# Mutations in an antibody Fv against ribosomal protein uL29

The target was large ribosomal subunit protein uL29 from Chloroflexota.

Target sequence: MRVHDVRELNDDQLREELTKAYREYQNLRFRMTTNQLPDTNQPKLVRKSIARLKTIMRERGLDQ

Starting Fv, with heavy chain (HC) and light chain (LC) each numbered sequentially: VH: EVQLVQSGAEVKKPGASVKVSCKASGYTSLIAYTHWVRQAPGQGLEWIGGIVRYRNRTIYRRKFQGRVTMTADTSTSTVYMELSSLRSEDTAVYYCARGYFDPVAYWGQGTLVTVSS VL: DVQVTQSPSSLSASVGDRVTITCRSSQSIDPDDDENSLSWYLHKPGKAPQLLIYEISTRESGVPDRFSGSGSGTDFTLTISSLQPEDFATYYCMQEYSHRLTFGQGTKVEIK

In silico complex, binder last:
Amino acid sequence: MRVHDVRELNDDQLREELTKAYREYQNLRFRMTTNQLPDTNQPKLVRKSIARLKTIMRERGLDQ
Amino acid sequence: EVQLVQSGAEVKKPGASVKVSCKASGYTSLIAYTHWVRQAPGQGLEWIGGIVRYRNRTIYRRKFQGRVTMTADTSTSTVYMELSSLRSEDTAVYYCARGYFDPVAYWGQGTLVTVSS
Amino acid sequence: DVQVTQSPSSLSASVGDRVTITCRSSQSIDPDDDENSLSWYLHKPGKAPQLLIYEISTRESGVPDRFSGSGSGTDFTLTISSLQPEDFATYYCMQEYSHRLTFGQGTKVEIK
């Protein structure tokens, strides 16, 4: 998830993306705890993207 | 995870147009590009262009500028690529491909387009 | 325009051999630059391309550890430490720069 692309999102789109990324992360965690997810780098990719989205939200003064 | 399913094979005559669909399921990002890549017989992989939904932005390889149009239908999670003024050298397998957050990792099954008289 | 030159165009090898494929980009790639990345793909006839390596050296999920990527600047390498029967395929490096994809011409790995 590129910083340039994230910066082009408006505030509502940025919140939507963050909500979607959190939902995807919860889904991955559930599958991992039930042994339904084989070896994967997906949780790392999702966490990295969530961190990037949060960074841009802080720059815009959005609480969360 | 992402799954991409493409429309079926097509046979076209020179000068016609073809429109190939790519339906996505699973995680959907506003900023993920859907790319189109083709492989002609005996040739390597060739990037055609890409589209992202949040601004209906398209990026086309210069070679295809003026002959290709990519569109997206958000209600069906489907991306389309239309190639016009078809020639025999446009015979290829056409793939759609999409990133999962960063790497371009998910590929459709491919769509054979055959252009013959 | 980014250009990517891949070498060799083809090679013959036996099961168990160490295989090295090189990729040269016309543009230097900084691993910390998120606008510019290099990946490796495996492609077999009748199947979609399969991602092996992204961000120069990160192995994709489910890819065996005999595959490794390395390199810096403009020069990059895919290494298969011990070739297996399922590894006979065509390999592509791909550079992504600002959402534009450039594939190398491919390297066909054939059984000797």

All structures and rankings here came from computation, not from experiment.

## Step 1: HC Y100F

HC Y100F, in CDR-H3, ranked worse than the starting design, which remained the incumbent. The tyrosine had hydrogen-bonded to target E24 while lying against target E24, Q42 and V46. Phenylalanine kept the ring but lacked the hydroxyl, and its position could not be predicted reliably. The hydroxyl probably helped anchor the ring on this partly polar surface.

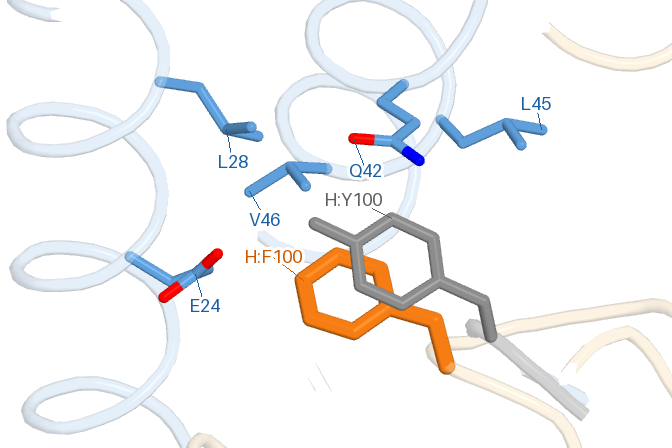
HC Y100F is shown with target E24, Q42 and V46, with the old side chain in gray, the new one in orange and target residues in blue. Here and below, any dashes link polar atoms that lie close in one sampled model; the text goes by what most predictions agree on, which may be fewer bonds.

## Step 2: LC E96D

With LC E96D in CDR-L3, the design ranked far better and became the incumbent. Glutamate had both pressed against target R2 and formed a salt bridge with it. Aspartate, shorter by a methylene, kept only the salt bridge, perhaps holding the charge at a more comfortable distance.

Elsewhere, hydrogen bonds from HC Y27 to target E17 and from the LC D34 backbone to target R2 disappeared, and LC E35 came near the like-charged target D5. The contacts therefore did not explain so large a gain.

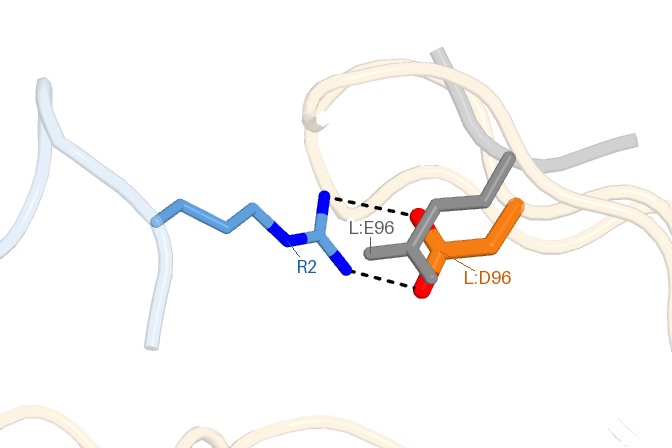
LC E96D is shown beside target R2.

## Step 3: HC D102G

The CDR-H3 mutation HC D102G left the ranking about the same and was not kept. In the incumbent, the aspartate lay against target R2 and formed a salt bridge with it, whereas glycine only grazed target M1. That bridge seemed dispensable, possibly because LC D96 already paired with the same arginine.

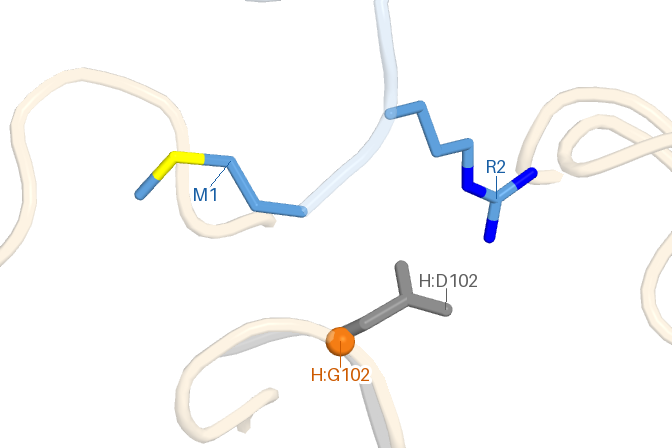
HC D102G is shown with target M1 and R2.

## Step 4: HC F101W

HC F101W, also in CDR-H3, ranked worse and was dropped. Phenylalanine had nestled among target M1 and the helical residues A21, E24, L45, V46 and S49, with a hydrogen bond between its backbone and that of M1. Tryptophan reached the same residues but lost this bond.

HC P103 also left target L45, and HC L30 no longer rested against target E17, although HC Y27 and D102 gained contacts. The larger ring may have displaced the loop from a site that phenylalanine already filled.

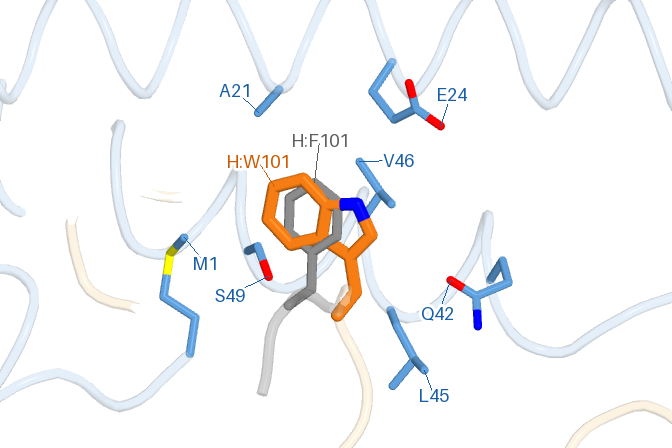
HC F101W is shown among target M1, A21, E24, L45, V46 and S49.

## Step 5: LC H99Q

The design carrying LC H99Q in CDR-L3 ranked far worse, so the incumbent stood. Histidine had lain against target R2 and D5 and hydrogen-bonded to D5, while glutamine made only glancing contact with R2. LC D34 regained its backbone bond to target R2, and LC E35 no longer crowded target D5, but these changes did not compensate. Glutamine can also form hydrogen bonds, so the shape of the flat histidine ring probably mattered.

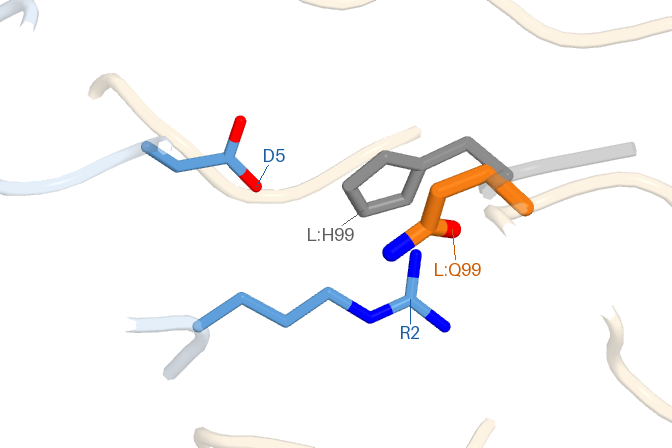
LC H99Q is shown with target R2 and D5.

## Step 6: HC P103T

HC P103T in CDR-H3 ranked worse and was set aside. Proline had offered a nonpolar surface to target L45, which threonine scarcely reached. Nearby, HC F101 lost its backbone bond to target M1 and its contact with target E24, and HC D102 approached the like-charged target D5, although HC Y100 gained a hydrogen bond to target Q42. Because proline restricts the backbone, it plausibly held its neighbours in place as well.

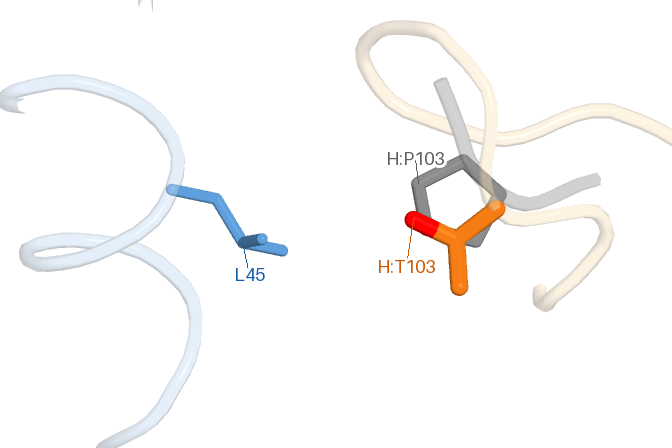
HC P103T is shown next to target L45.

## Step 7: HC Y54L and HC D102G

Together, HC Y54L in CDR-H2 and HC D102G in CDR-H3 ranked better, and both entered the incumbent. The tyrosine had only brushed target Q13, but leucine settled against target E8 and L9. Glycine again gave up the salt bridge to target R2. In CDR-H1, HC L30 gained contact with target L9, and HC I31 with target V6.

Since HC D102G alone had made little difference, the likelier source of the gain was leucine joining a nonpolar cluster around target L9. It was never tried alone, however, so the mutations may have cooperated.

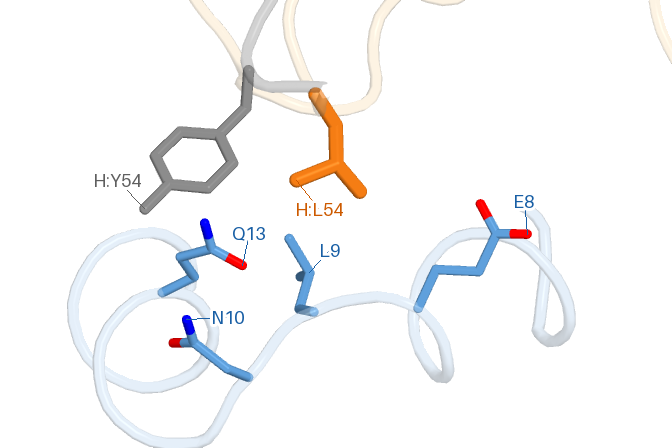
HC Y54L is shown with target E8, L9 and Q13.

## Step 8: HC I31F

Introducing HC I31F into CDR-H1 made the design rank far worse, and isoleucine stayed. It had fitted against target M1, D5, V6 and L9. Phenylalanine exchanged V6 for target E17, while HC P103 and the framework residue LC Y54 both lost contact with target L45. HC Y100 newly reached target L28. Such scattered changes suggested that the ring was too bulky and shifted how the Fv sat.

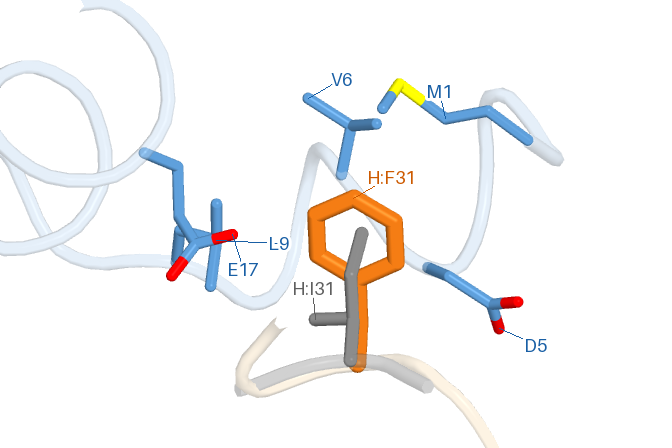
HC I31F is shown among target M1, D5, V6, L9 and E17.

## Step 9: HC G99E

HC G99E, in CDR-H3, ranked better and was carried forward. Glycine had made no consistent contact with the target, and glutamate only skimmed target R2. In CDR-L2, LC E60 gained a hydrogen bond to target Q42, and LC S61 came to rest against that residue. Extra negative charge near the arginine or a less flexible loop might have helped, but the glutamate's own contact was too slight to explain the result.

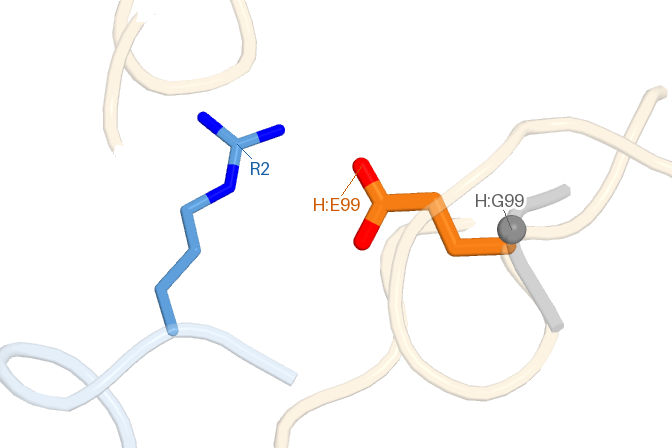
HC G99E is shown with target R2.

## Step 10: HC R57N

The ranking hardly moved with HC R57N in CDR-H2, and the incumbent was retained. Arginine had formed a salt bridge with target E8, whereas asparagine found no lasting partner. HC R55 took up a bridge to the same glutamate, which may have covered the loss.

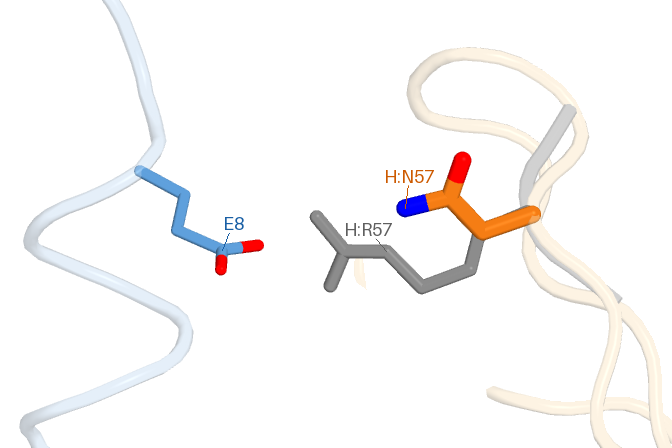
HC R57N is shown with target E8.

## Step 11: LC S98G

LC S98G in CDR-L3 ranked about level with the incumbent and was not adopted. Serine and glycine each made only marginal contact with target R2, so the side chain appeared to contribute little, despite lying between LC D96 and H99.

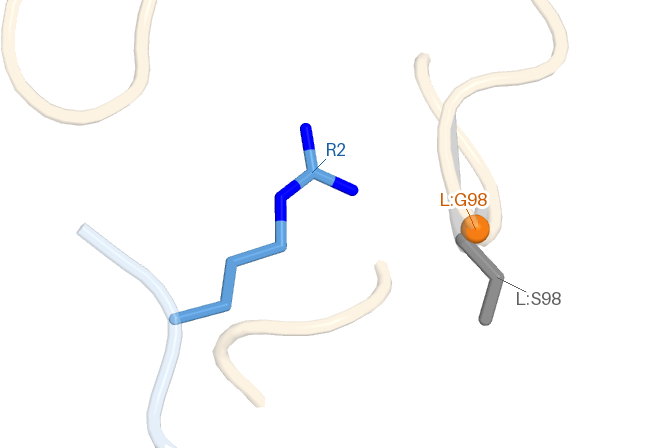
LC S98G is shown near target R2.

## Step 12: LC T58S and LC E60Q

The CDR-L2 pair LC T58S and LC E60Q ranked about the same, leaving the incumbent in place. Serine brushed target N41, where threonine had made no regular contact. Glutamine stayed near target Q42 but lost the glutamate's hydrogen bond.

The bonds from LC S61 and G62 to target D39 also went, while LC D34 came against target R52 and LC E35 moved clear of target D5. Either these changes balanced, or the lost bonds were worth little.

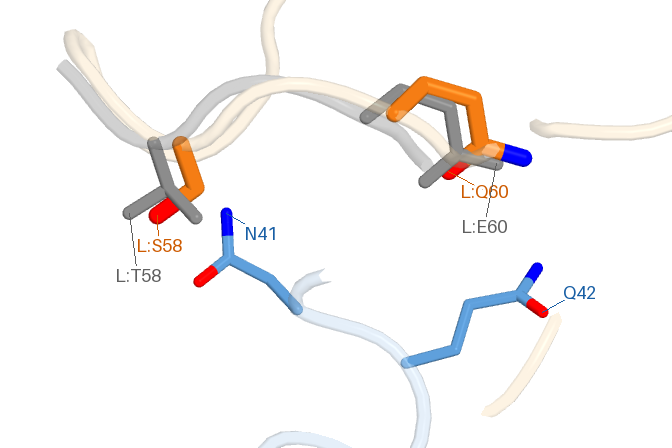
LC E60Q and LC T58S are shown with target N41 and Q42.

## Step 13: HC T28S and HC R57K

Combining HC T28S in CDR-H1 with HC R57K in CDR-H2 brought no clear change in rank, and neither was kept. HC residue 28 bonded to target K20 through its backbone, which serine could do as well as threonine. Lysine retained the positive charge but lost the salt bridge to target E8. No replacement bridge appeared this time, suggesting that this charge pair mattered little.

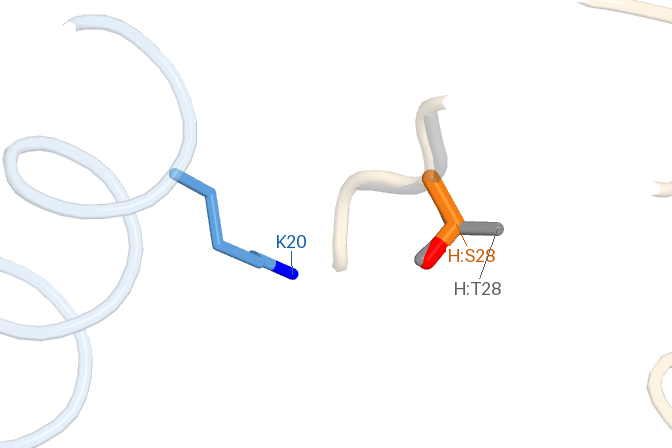
HC T28S is shown beside target K20.

## Step 14: HC L30T and LC S61A

HC L30T in CDR-H1 and LC S61A in CDR-L2 together ranked on a par with the incumbent, which stayed. Leucine had lain along target L9, Q13 and E17. Threonine kept the L9 contact and the backbone bond to E17, and added a side-chain hydrogen bond to E17, possibly offsetting its smaller nonpolar surface.

Alanine still touched target Q42 but had no hydroxyl to bond with target D39. Among other shifts, HC L54 lost target L9, so that particular contact did not seem essential.

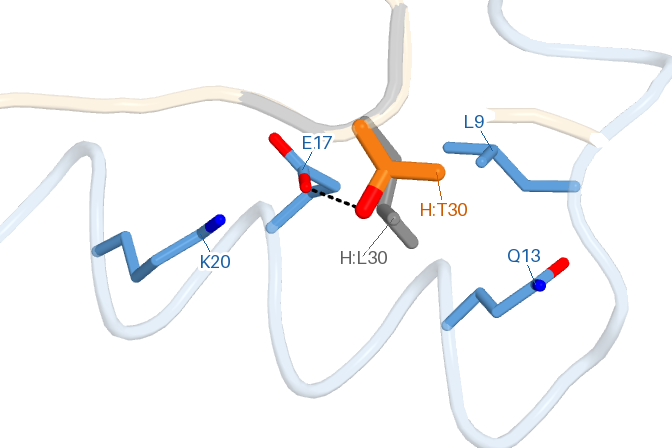
HC L30T is shown with target L9, Q13 and E17.

## Step 15: HC I31V and LC E35D

With HC I31V in CDR-H1 and LC E35D in CDR-L1, the rank was essentially unchanged, and the pair was not retained. Valine kept target M1, D5 and L9 but fell short of V6. Aspartate lost the glutamate's backbone bond to target R2, but also escaped the like charge of target D5, while LC H99 gained a hydrogen bond to target R2.

Both valine and phenylalanine at HC 31 had lost target V6, so bulk was the likelier problem in step 8, although the accompanying mutation here could have masked a cost.

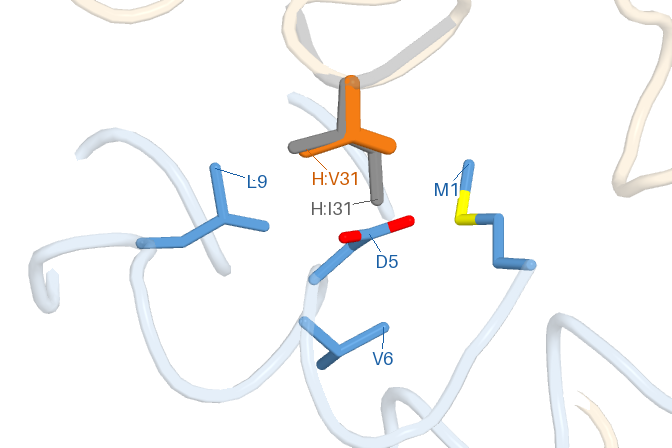
HC I31V is shown among target M1, D5, V6 and L9.

## Step 16: HC Y27F

HC Y27F in CDR-H1 ranked about the same, and the tyrosine stayed. Either ring rested against target K20 and E24, and HC R55 gained a hydrogen bond to the backbone of target E8. The same substitution had been costly at HC Y100, where the hydroxyl had a partner. In the incumbent, HC Y27 made no hydrogen bond to the target, which probably made its hydroxyl expendable.

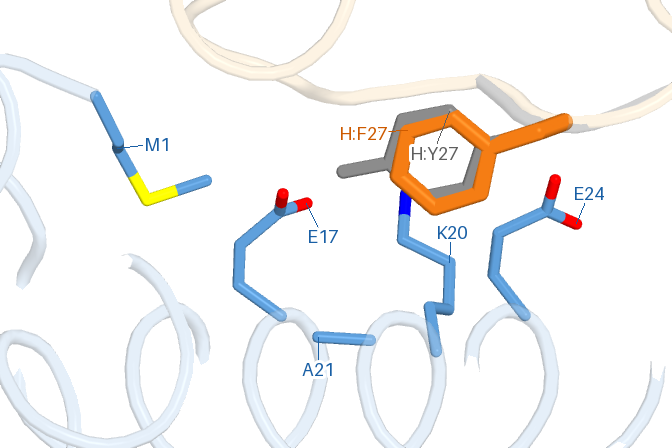
HC Y27F is shown with target K20 and E24.

## The final design

The best design carried LC E96D with HC Y54L, G99E and D102G, and it ranked far better than the start.

Final sequences: VH: EVQLVQSGAEVKKPGASVKVSCKASGYTSLIAYTHWVRQAPGQGLEWIGGIVRLRNRTIYRRKFQGRVTMTADTSTSTVYMELSSLRSEDTAVYYCAREYFGPVAYWGQGTLVTVSS VL: DVQVTQSPSSLSASVGDRVTITCRSSQSIDPDDDENSLSWYLHKPGKAPQLLIYEISTRESGVPDRFSGSGSGTDFTLTISSLQPEDFATYYCMQDYSHRLTFGQGTKVEIK

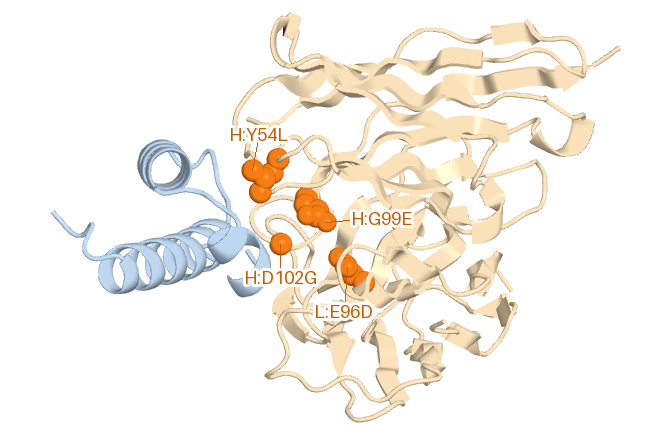
The whole final complex is shown with the target in pale blue, the binder in pale orange and the side chains that differ from the start as orange spheres.

## What this target wanted from a binder

At the target's N-terminus, the predictions favored a short acid at LC 96 to pair with target R2, and histidine at LC 99 to lie against target R2 and D5. Against the target's helices, they favored a CDR-H3 with tyrosine at HC 100 bonding to target E24, phenylalanine at HC 101 fitting between target M1 and the helical surface, and proline at HC 103 beside target L45.

Around target L9, they favored modest aliphatic side chains: isoleucine or perhaps valine at HC 31, and leucine at HC 54, tested alongside glycine at HC 102. Glutamate was preferred to glycine at HC 99, for uncertain reasons. The salt bridge to target E8, the CDR-L2 hydrogen bonds, the HC Y27 hydroxyl and the LC S98 side chain appeared to add little to predicted binding.

The changes to avoid, by these predictions, were larger rings at HC 31 or 101, loss of the HC Y100 hydroxyl, and exchange of the rings of LC H99 or HC P103 for more flexible polar residues.